Target, a DUF2262 domain-containing protein: MLEIKDFIRNDEETDDRYICFNVNKCVKIFNKSIEDIEELRINIKNETLLENIISLINSYLKWLNQCEAVLKTYYEGELGEKVYDEWFNDIEVYSTDITFNSSQDYGATIYCGDQVIRDHILEVDFNQMNFEAIRLNG

Starting binder, a nanobody numbered sequentially along its chain: EVQLVESGGGVVQPGRSLRLSCAASGFRFRIYSMHWVRQAPGKGLEWIGNIRFGGGTNYNPSLKSLVTISRDDSTNTLYLQMNSLRAEDTAIYYCARSPFGRPILNYWGKGTLVTVSS

The two are predicted to dock like this:
């Protein structure tokens, strides 16, 4: 569980709409440990919002580690590829951007690679706890 | 942590070619865009170009005919090939890494000096 003290400002981000945080604690995305703290960016409208939504942030991180079935369904449907039993376990997570405008307006983009479409970066978008899109970038 | 170490600099005659190397460690080199930047004496930083995940490159238009950036993901090494060197190419050459998906250069090597001596 993240606490407010675990949030480290990343002052090198230039988008004035948000305060960008990295986290100084072991975090998993798609059940994969973050290897560099810059691989997870949590963009929050202001510090008062952070204090009010810390429980939601923790719930969202938990959900992002438990969304295999949702991701598999949409991956196969949107990309027309079949996956194998260990597919989710073989995903390599490169980076994650999570943005909170409010407790009712938030989402994530996860940049990852898999063993099925190996020459592209997969960009997976969630709107709150719902799949929104998957894009191929390469 | 993240380390970038440039090498291959030195004194070289005008008209010659030179290849610089940047040894990377402490991160998953393969997935990051890597950059070369130089700083001539008394001048500001000049971006040379980058190479992305998958090998695609972009170059400063004023330099694109003179330089080639490549990478070897098996050895975590970034390269800069420079041709037809001129005295104005005398500079400290840095390799740099950006955070994934951002145009900010936040990790830099210590640089390697190239002197083109006429």
């Amino acid at each position: 569980m993240l606490e407010i003290k675990d949030f480290i400002r990343n002052d090198e981000e230039t988008d004035d709409r948000y305060i960008c945080f990295n986290v100084n604690k072991c975090v998993k995305i798609f059940n994969k440990s973050i290897e560099d703290i810059e691989e997870l960016r949590i963009n929050i409208k202001n510090e008062t919002l952070l204090e009010n939504i810390i429980s939601l942030i923790n719930s969202y991180l938990k959900w992002l580690n438990q969304c295999e079935a949702v991701l598999k369904t949409y991956y196969e449907g949107e990309l027309g590829e079949k996956v194998y039993d260990e597919w989710f376990n073989d995903i390599e997570v490169y980076s994650t951007d999570i943005t909170f405008n409010s407790s009712q307006d938030y989402g994530a983009t996860i940049y990852c690679g898999d063993q099925v479409i190996r020459d592209h970066i997969l960009e997976v978008d969630f709107n709150q706890m719902n799949f929104e899109a998957i894009r191929l970038n390469g | 942590e993240v380390q970038l170490v440039e090498s291959g600099g030195g004194v070289v005659q005008p008209g010659r070619s030179l290849r610089l190397s940047c040894a990377a460690s402490g991160f998953r080199f393969r997935i990051y865009s890597m950059h070369w930047v130089r700083q001539a004496p008394g001048k500001g930083l000049e971006w040379i170009g980058n190479i992305r995940f998958g090998g695609g490159t972009n170059y400063n238009p004023s330099l694109k005919s003179l330089v080639t950036i490549s990478r070897d993901d098996s050895t975590n090494t970034l390269y800069l090939q420079m041709n037809s060197l001129r005295a104005e190419d005398t500079a400290i050459y840095y390799c740099a890494r950006s955070p994934f998906g951002r145009p900010i250069l936040n990790y830099w090597g210590k640089g390697t000096l190239v002197t083109v001596s006429s």

The site is largely acidic. Target E13, E35, D36, E38, E39, E92 and D97 form salt bridges with arginines in the binder's CDR1 and CDR3 loops, while target Y94, Y111 and I121 offer a surface for hydrophobic packing. Every structure and binding verdict here comes from computation rather than experiment. Each trial mutates the incumbent, the best design so far.

## Trial 1

Q: How is binding affected by F27Y and R97S?

A: Negatively, the prediction says. Binder F27 has no stable target contact, but R97 in CDR3 forms salt bridges with target D36 and E38. Serine cannot replace that charge, a plausible cause, though the variant cannot be placed reliably and neither mutation is tested alone.

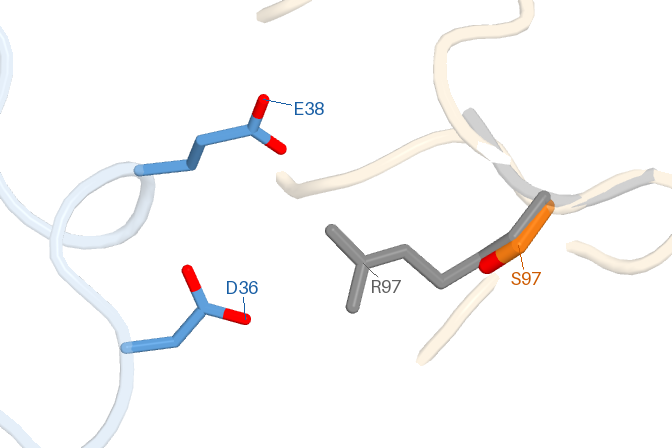
R97S, overlaid on the earlier design's pose, has its old side chain in gray, its new one in orange, and target D36 and E38 in blue. In every panel, a dashed line is a polar contact in that particular model; the discussion ignores those that don't recur across predictions.

## Trial 2

Q: Does the variant with R28H and P99Y outperform the incumbent?

A: No, it is predicted to underperform. Binder R28 in CDR1 pairs with target E35, E39 and E92 and hydrogen-bonds to the V93 backbone, whereas P99 only grazes target E38 and R41. Histidine, shorter and mostly neutral, probably cannot sustain that network, but the new pose is uncertain.

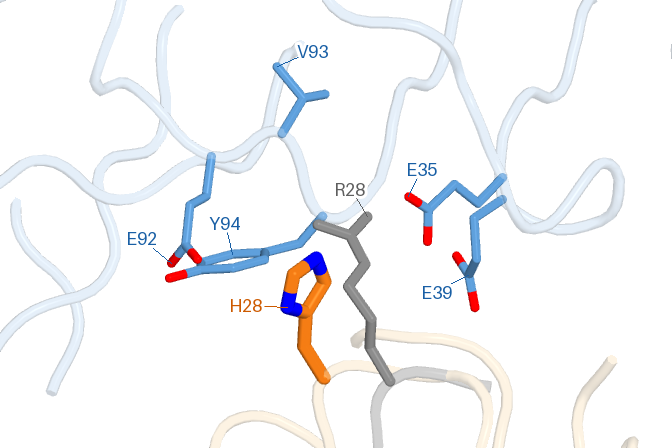
R28H is shown with target E35, E39, E92 and V93.

## Trial 3

Q: If F100Y and R102L are made, does binding suffer?

A: Yes, predicted binding suffers. In CDR3, F100 rests against target Y94, S95, Y111 and I121, and R102 pairs with target E13 and D97. The added hydroxyl or the lost charge could be responsible; no dependable pose emerges to settle it.

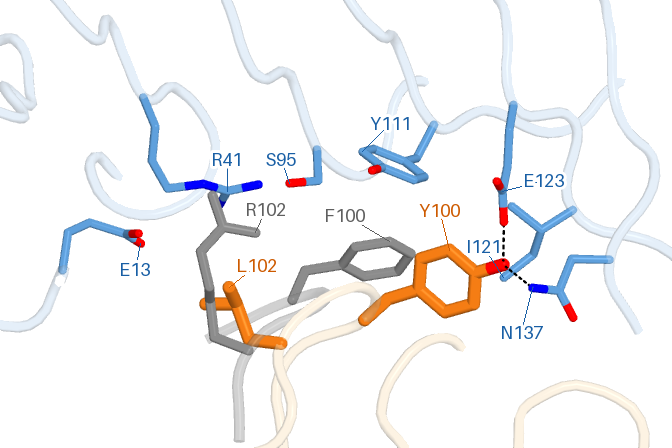
F100Y and R102L appear with target E13, R41, S95, Y111 and I121.

## Trial 4

Q: What does R28M do to the strength of the complex?

A: It weakens the modelled complex and leaves the pose unresolved. Methionine is long and flexible but cannot form arginine's salt bridges to target E35, E39 and E92. This lone mutation suggests that the starting design relies on R28's charged tip.

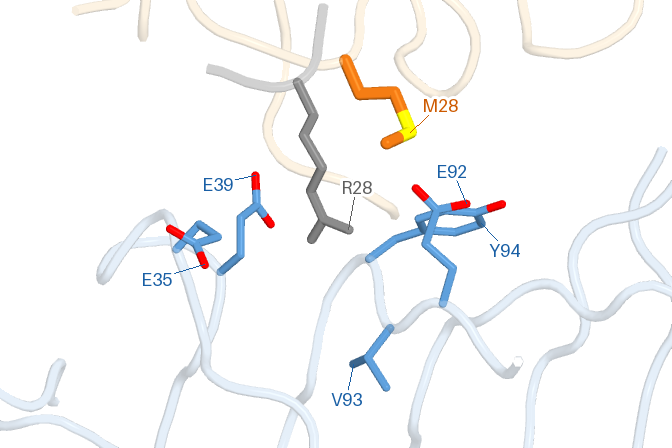
R28M is drawn beside target E35, E39, E92 and V93.

## Trial 5

Q: Compared with the incumbent, does the version with F27D and R28Q bind better?

A: No, computed binding declines. Glutamine lacks the charge that binder R28 offers target E35, E39 and E92, and D27 brings an acid toward an acidic site. Either may hurt, though no trustworthy pose confirms it.

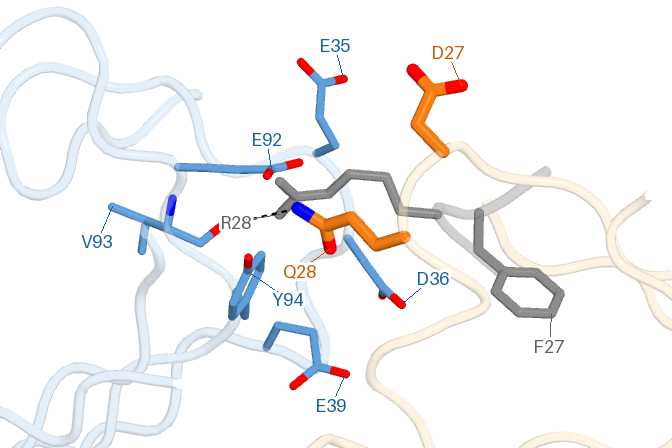
F27D and R28Q are shown with target E35, D36, E39 and E92.

## Trial 6

Q: Is binding lower or higher after F53T and F100H?

A: Neither; it is predicted to be essentially the same. In CDR2, T53 still touches target I121. Binder H100 keeps packing against target S95 and Y111, gives up Y94 and I121, and gains hydrogen bonding to E39. Binder R28 loses its salt bridges to E35 and E39, so gains and losses may cancel. The starting design remains the incumbent.

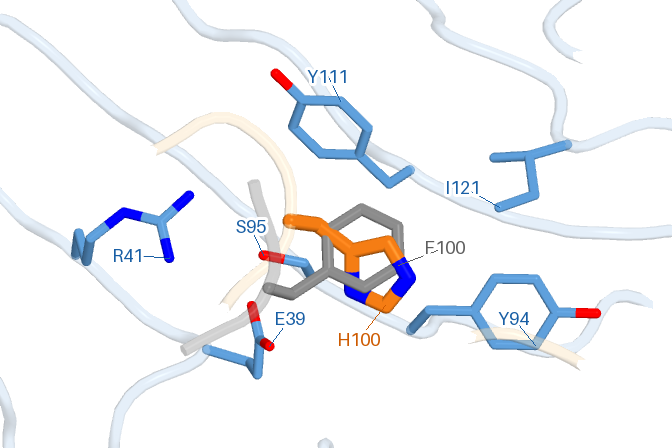
F100H appears among target E39, R41, Y94, S95, Y111 and I121.

## Trial 7

Q: How is binding affected by F100I?

A: Positively, by prediction, and I100 is carried forward. It retains the packing against target Y94, S95 and Y111 and the backbone hydrogen bond to R41. It leaves I121 but adds packing and a backbone hydrogen bond with E39. The smaller, branched side chain may seat the loop better, even as binder R28 lets go of target E35 and E39.

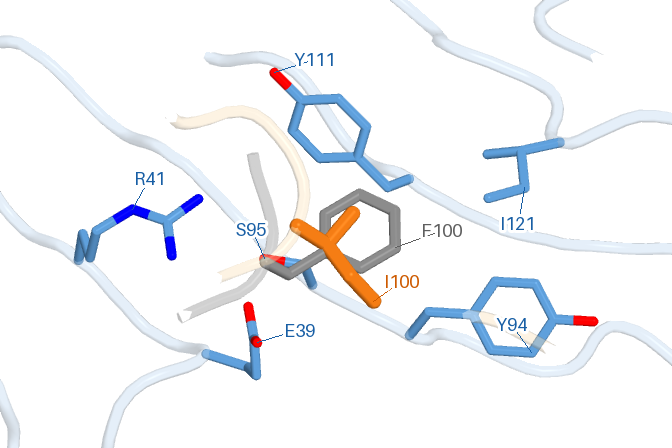
F100I is drawn with target E39, R41, Y94, S95, Y111 and I121.

## Trial 8

Q: Does the variant with P99R and R102Y outperform the incumbent?

A: No, it is expected to underperform badly. Binder P99 only brushes the target, but R102 forms salt bridges with target E13 and D97 and a hydrogen bond with N43. Losing that charge is the likelier cause, although the mutations come together and the pose is unreliable.

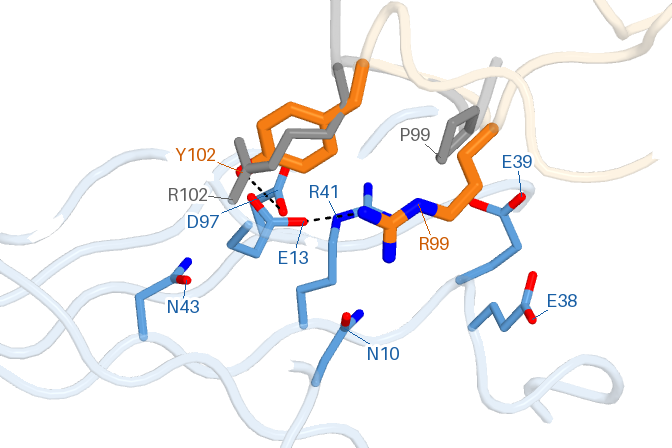
P99R and R102Y are shown with target E13, E38, E39, R41, N43 and D97.

## Trial 9

Q: If I31L is made, does binding suffer?

A: No, predicted binding holds steady. Both isomers lie against target Y94, suggesting that this CDR1 contact tolerates a change in branching. The incumbent keeps I31.

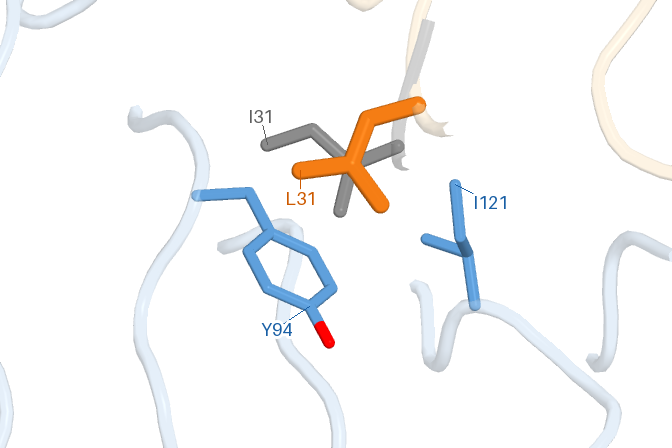
I31L appears beside target Y94 and I121.

## Trial 10

Q: What do R52A and P99R do to the strength of the complex?

A: They strengthen the modelled complex, and both are kept. R52A removes only a glancing CDR2 contact with target N137. Where proline made little contact, R99 forms salt bridges with target E12, D36 and E38. These plausibly outweigh its closeness to positively charged target R41 and the loss of binder R97's bridge to E38, though A52 may also contribute.

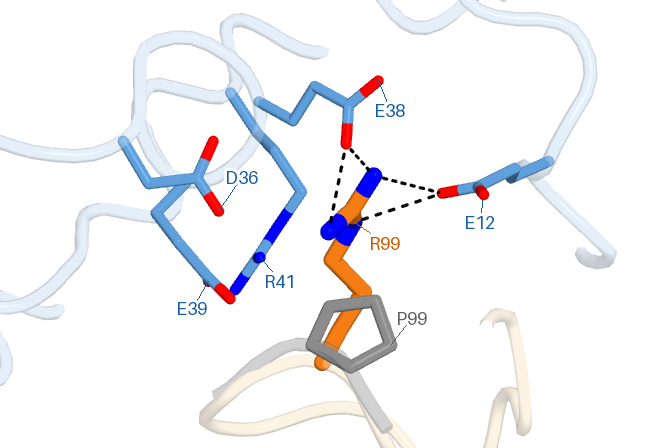
P99R is drawn among target E12, D36, E38, E39 and R41.

## Trial 11

Q: Compared with the incumbent, does the version with R99G and Y107G bind better?

A: No, computed binding declines. Binder R99's salt bridges vanish, as does Y107's hydrogen bond to target E38. Both losses may matter, and the glycines may also loosen CDR3.

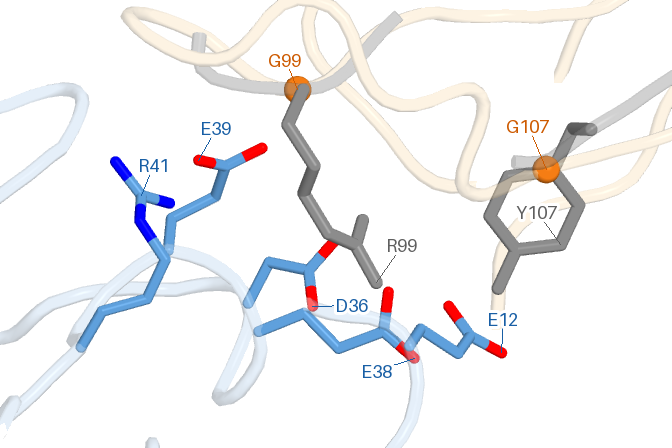
R99G and Y107G are shown with target E12, D36, E38 and E39.

## Trial 12

Q: Is binding lower or higher after I31M and I104S?

A: Much lower, the prediction says. Binder I31 sits against target Y94, and I104 in CDR3 against target E12. Methionine is more flexible and serine removes hydrophobic bulk, so either could undo that packing. With no convincing pose, the cause stays open.

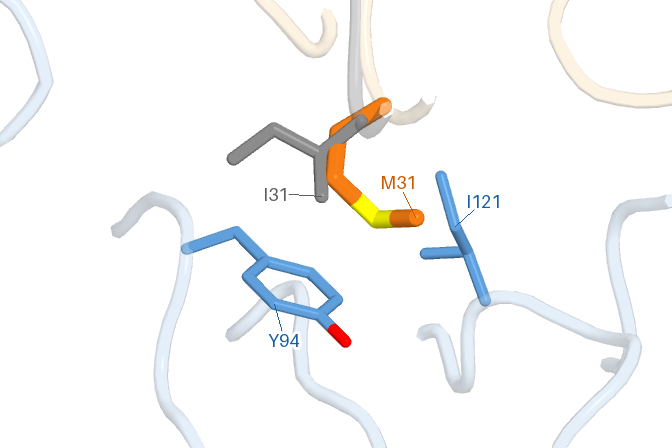
I31M appears with target Y94 and I121.

## Trial 13

Q: How is binding affected by R28E and R99T?

A: Hardly at all, by prediction, and the incumbent stays. Binder E28 faces like-charged target E92 where R28 had a salt bridge, and T99 packs against target E38 and E39 without arginine's bridges. New hydrogen bonds, from the binder's I100 backbone to target S95 and from binder N106 to target D36, may compensate. R28 also does less here than at the start, but the contacts do not fully explain this tolerance.

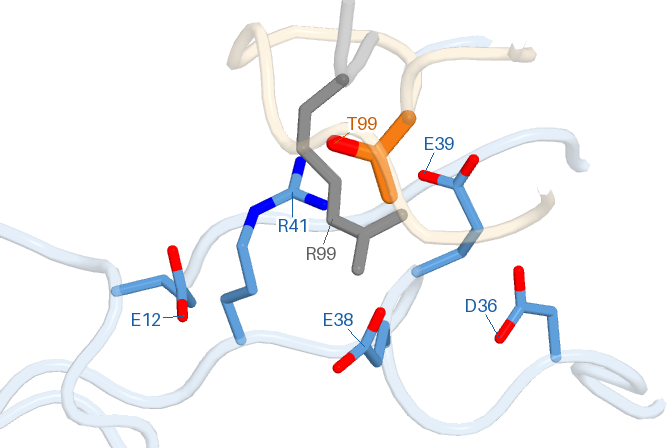
R99T is drawn with target E12, D36, E38, E39 and R41.

## Trial 14

Q: Does the variant with F53L and S98Q outperform the incumbent?

A: Yes, by a wide predicted margin, and both mutations are carried forward. Binder residue 53 shifts from target H120 and I121 to D119 and H120, while residue 98 has no lasting target contact before or after. Binder R99 gains packing against target E39 and R41, and N106 regains a hydrogen bond to target E12. Leucine may fit better, or glutamine may reshape CDR3; neither can be credited alone.

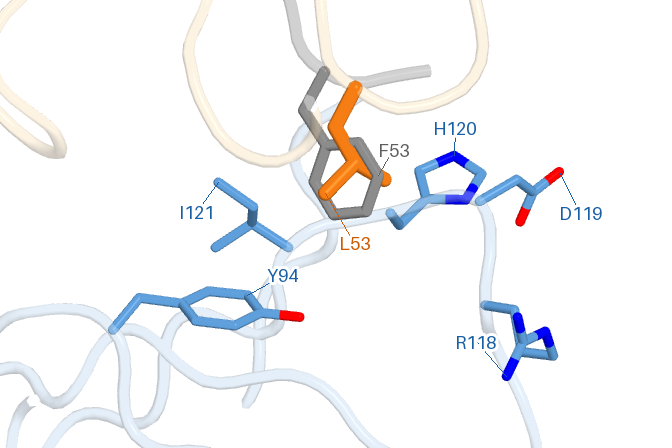
F53L is shown beside target R118, D119, H120 and I121.

## Trial 15

Q: If G101D and Y107K are made, does binding suffer?

A: Yes, predicted binding suffers greatly. Binder G101 only skims the target; D101 gains a salt bridge to target R41 but sits near acidic E39 and D97. Binder K107 replaces a hydrogen bond to target E38 with a salt bridge, and R99 trades target E12 for E13. Repulsion or the loss of glycine's backbone freedom may outweigh the new bridges.

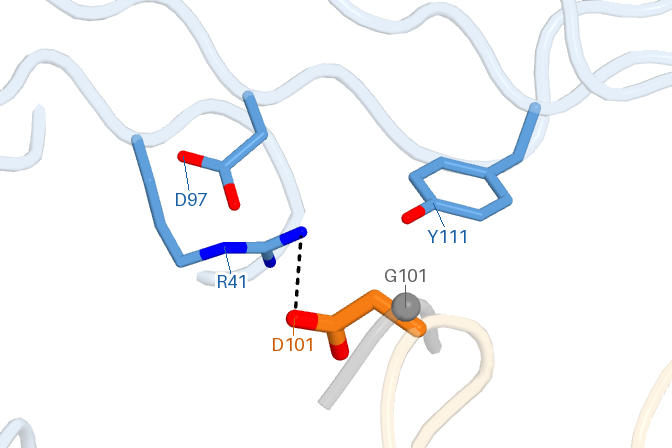
G101D appears with target R41, D97 and Y111.

## The resulting design

The best design carries R52A, F53L, S98Q, P99R and F100I, and is predicted to bind far better than the start, with a confidently modelled interface.

Its sequence: EVQLVESGGGVVQPGRSLRLSCAASGFRFRIYSMHWVRQAPGKGLEWIGNIALGGGTNYNPSLKSLVTISRDDSTNTLYLQMNSLRAEDTAIYYCARQRIGRPILNYWGKGTLVTVSS

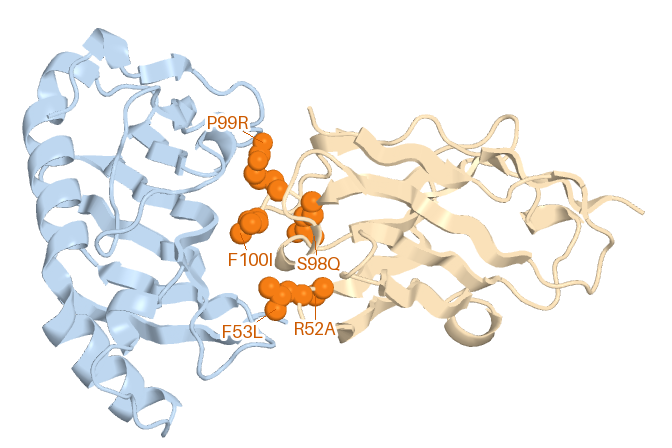
The whole final complex shows the target in pale blue, the binder in pale orange, and side chains that differ from the start as orange spheres.

The predictions favor a binder that combines positive charge with compact hydrophobic packing, mainly through CDR3. They favor isoleucine at 100, against target E39, S95 and Y111, which is the only gain traced to a single mutation. Arginine suits 102, reaching target E13 and D97, and also 99, reaching E12, E38 and E39. Binder R28 matters in the starting design, although a later variant replaces it and R99 together at no clear cost.

Around this core, the favored design has aliphatic side chains at 31 (isoleucine or leucine), 53 and 104, against target Y94, H120 and E12 respectively. Binder Y32, N106 and Y107 supply hydrogen bonds to the target's acids.

On the evidence of paired mutations, the changes to avoid are removing the charge at binder 97 or 102, shrinking 104 to serine, putting glycines at 99 and 107, and placing an acid at 101, close to target E39 and D97.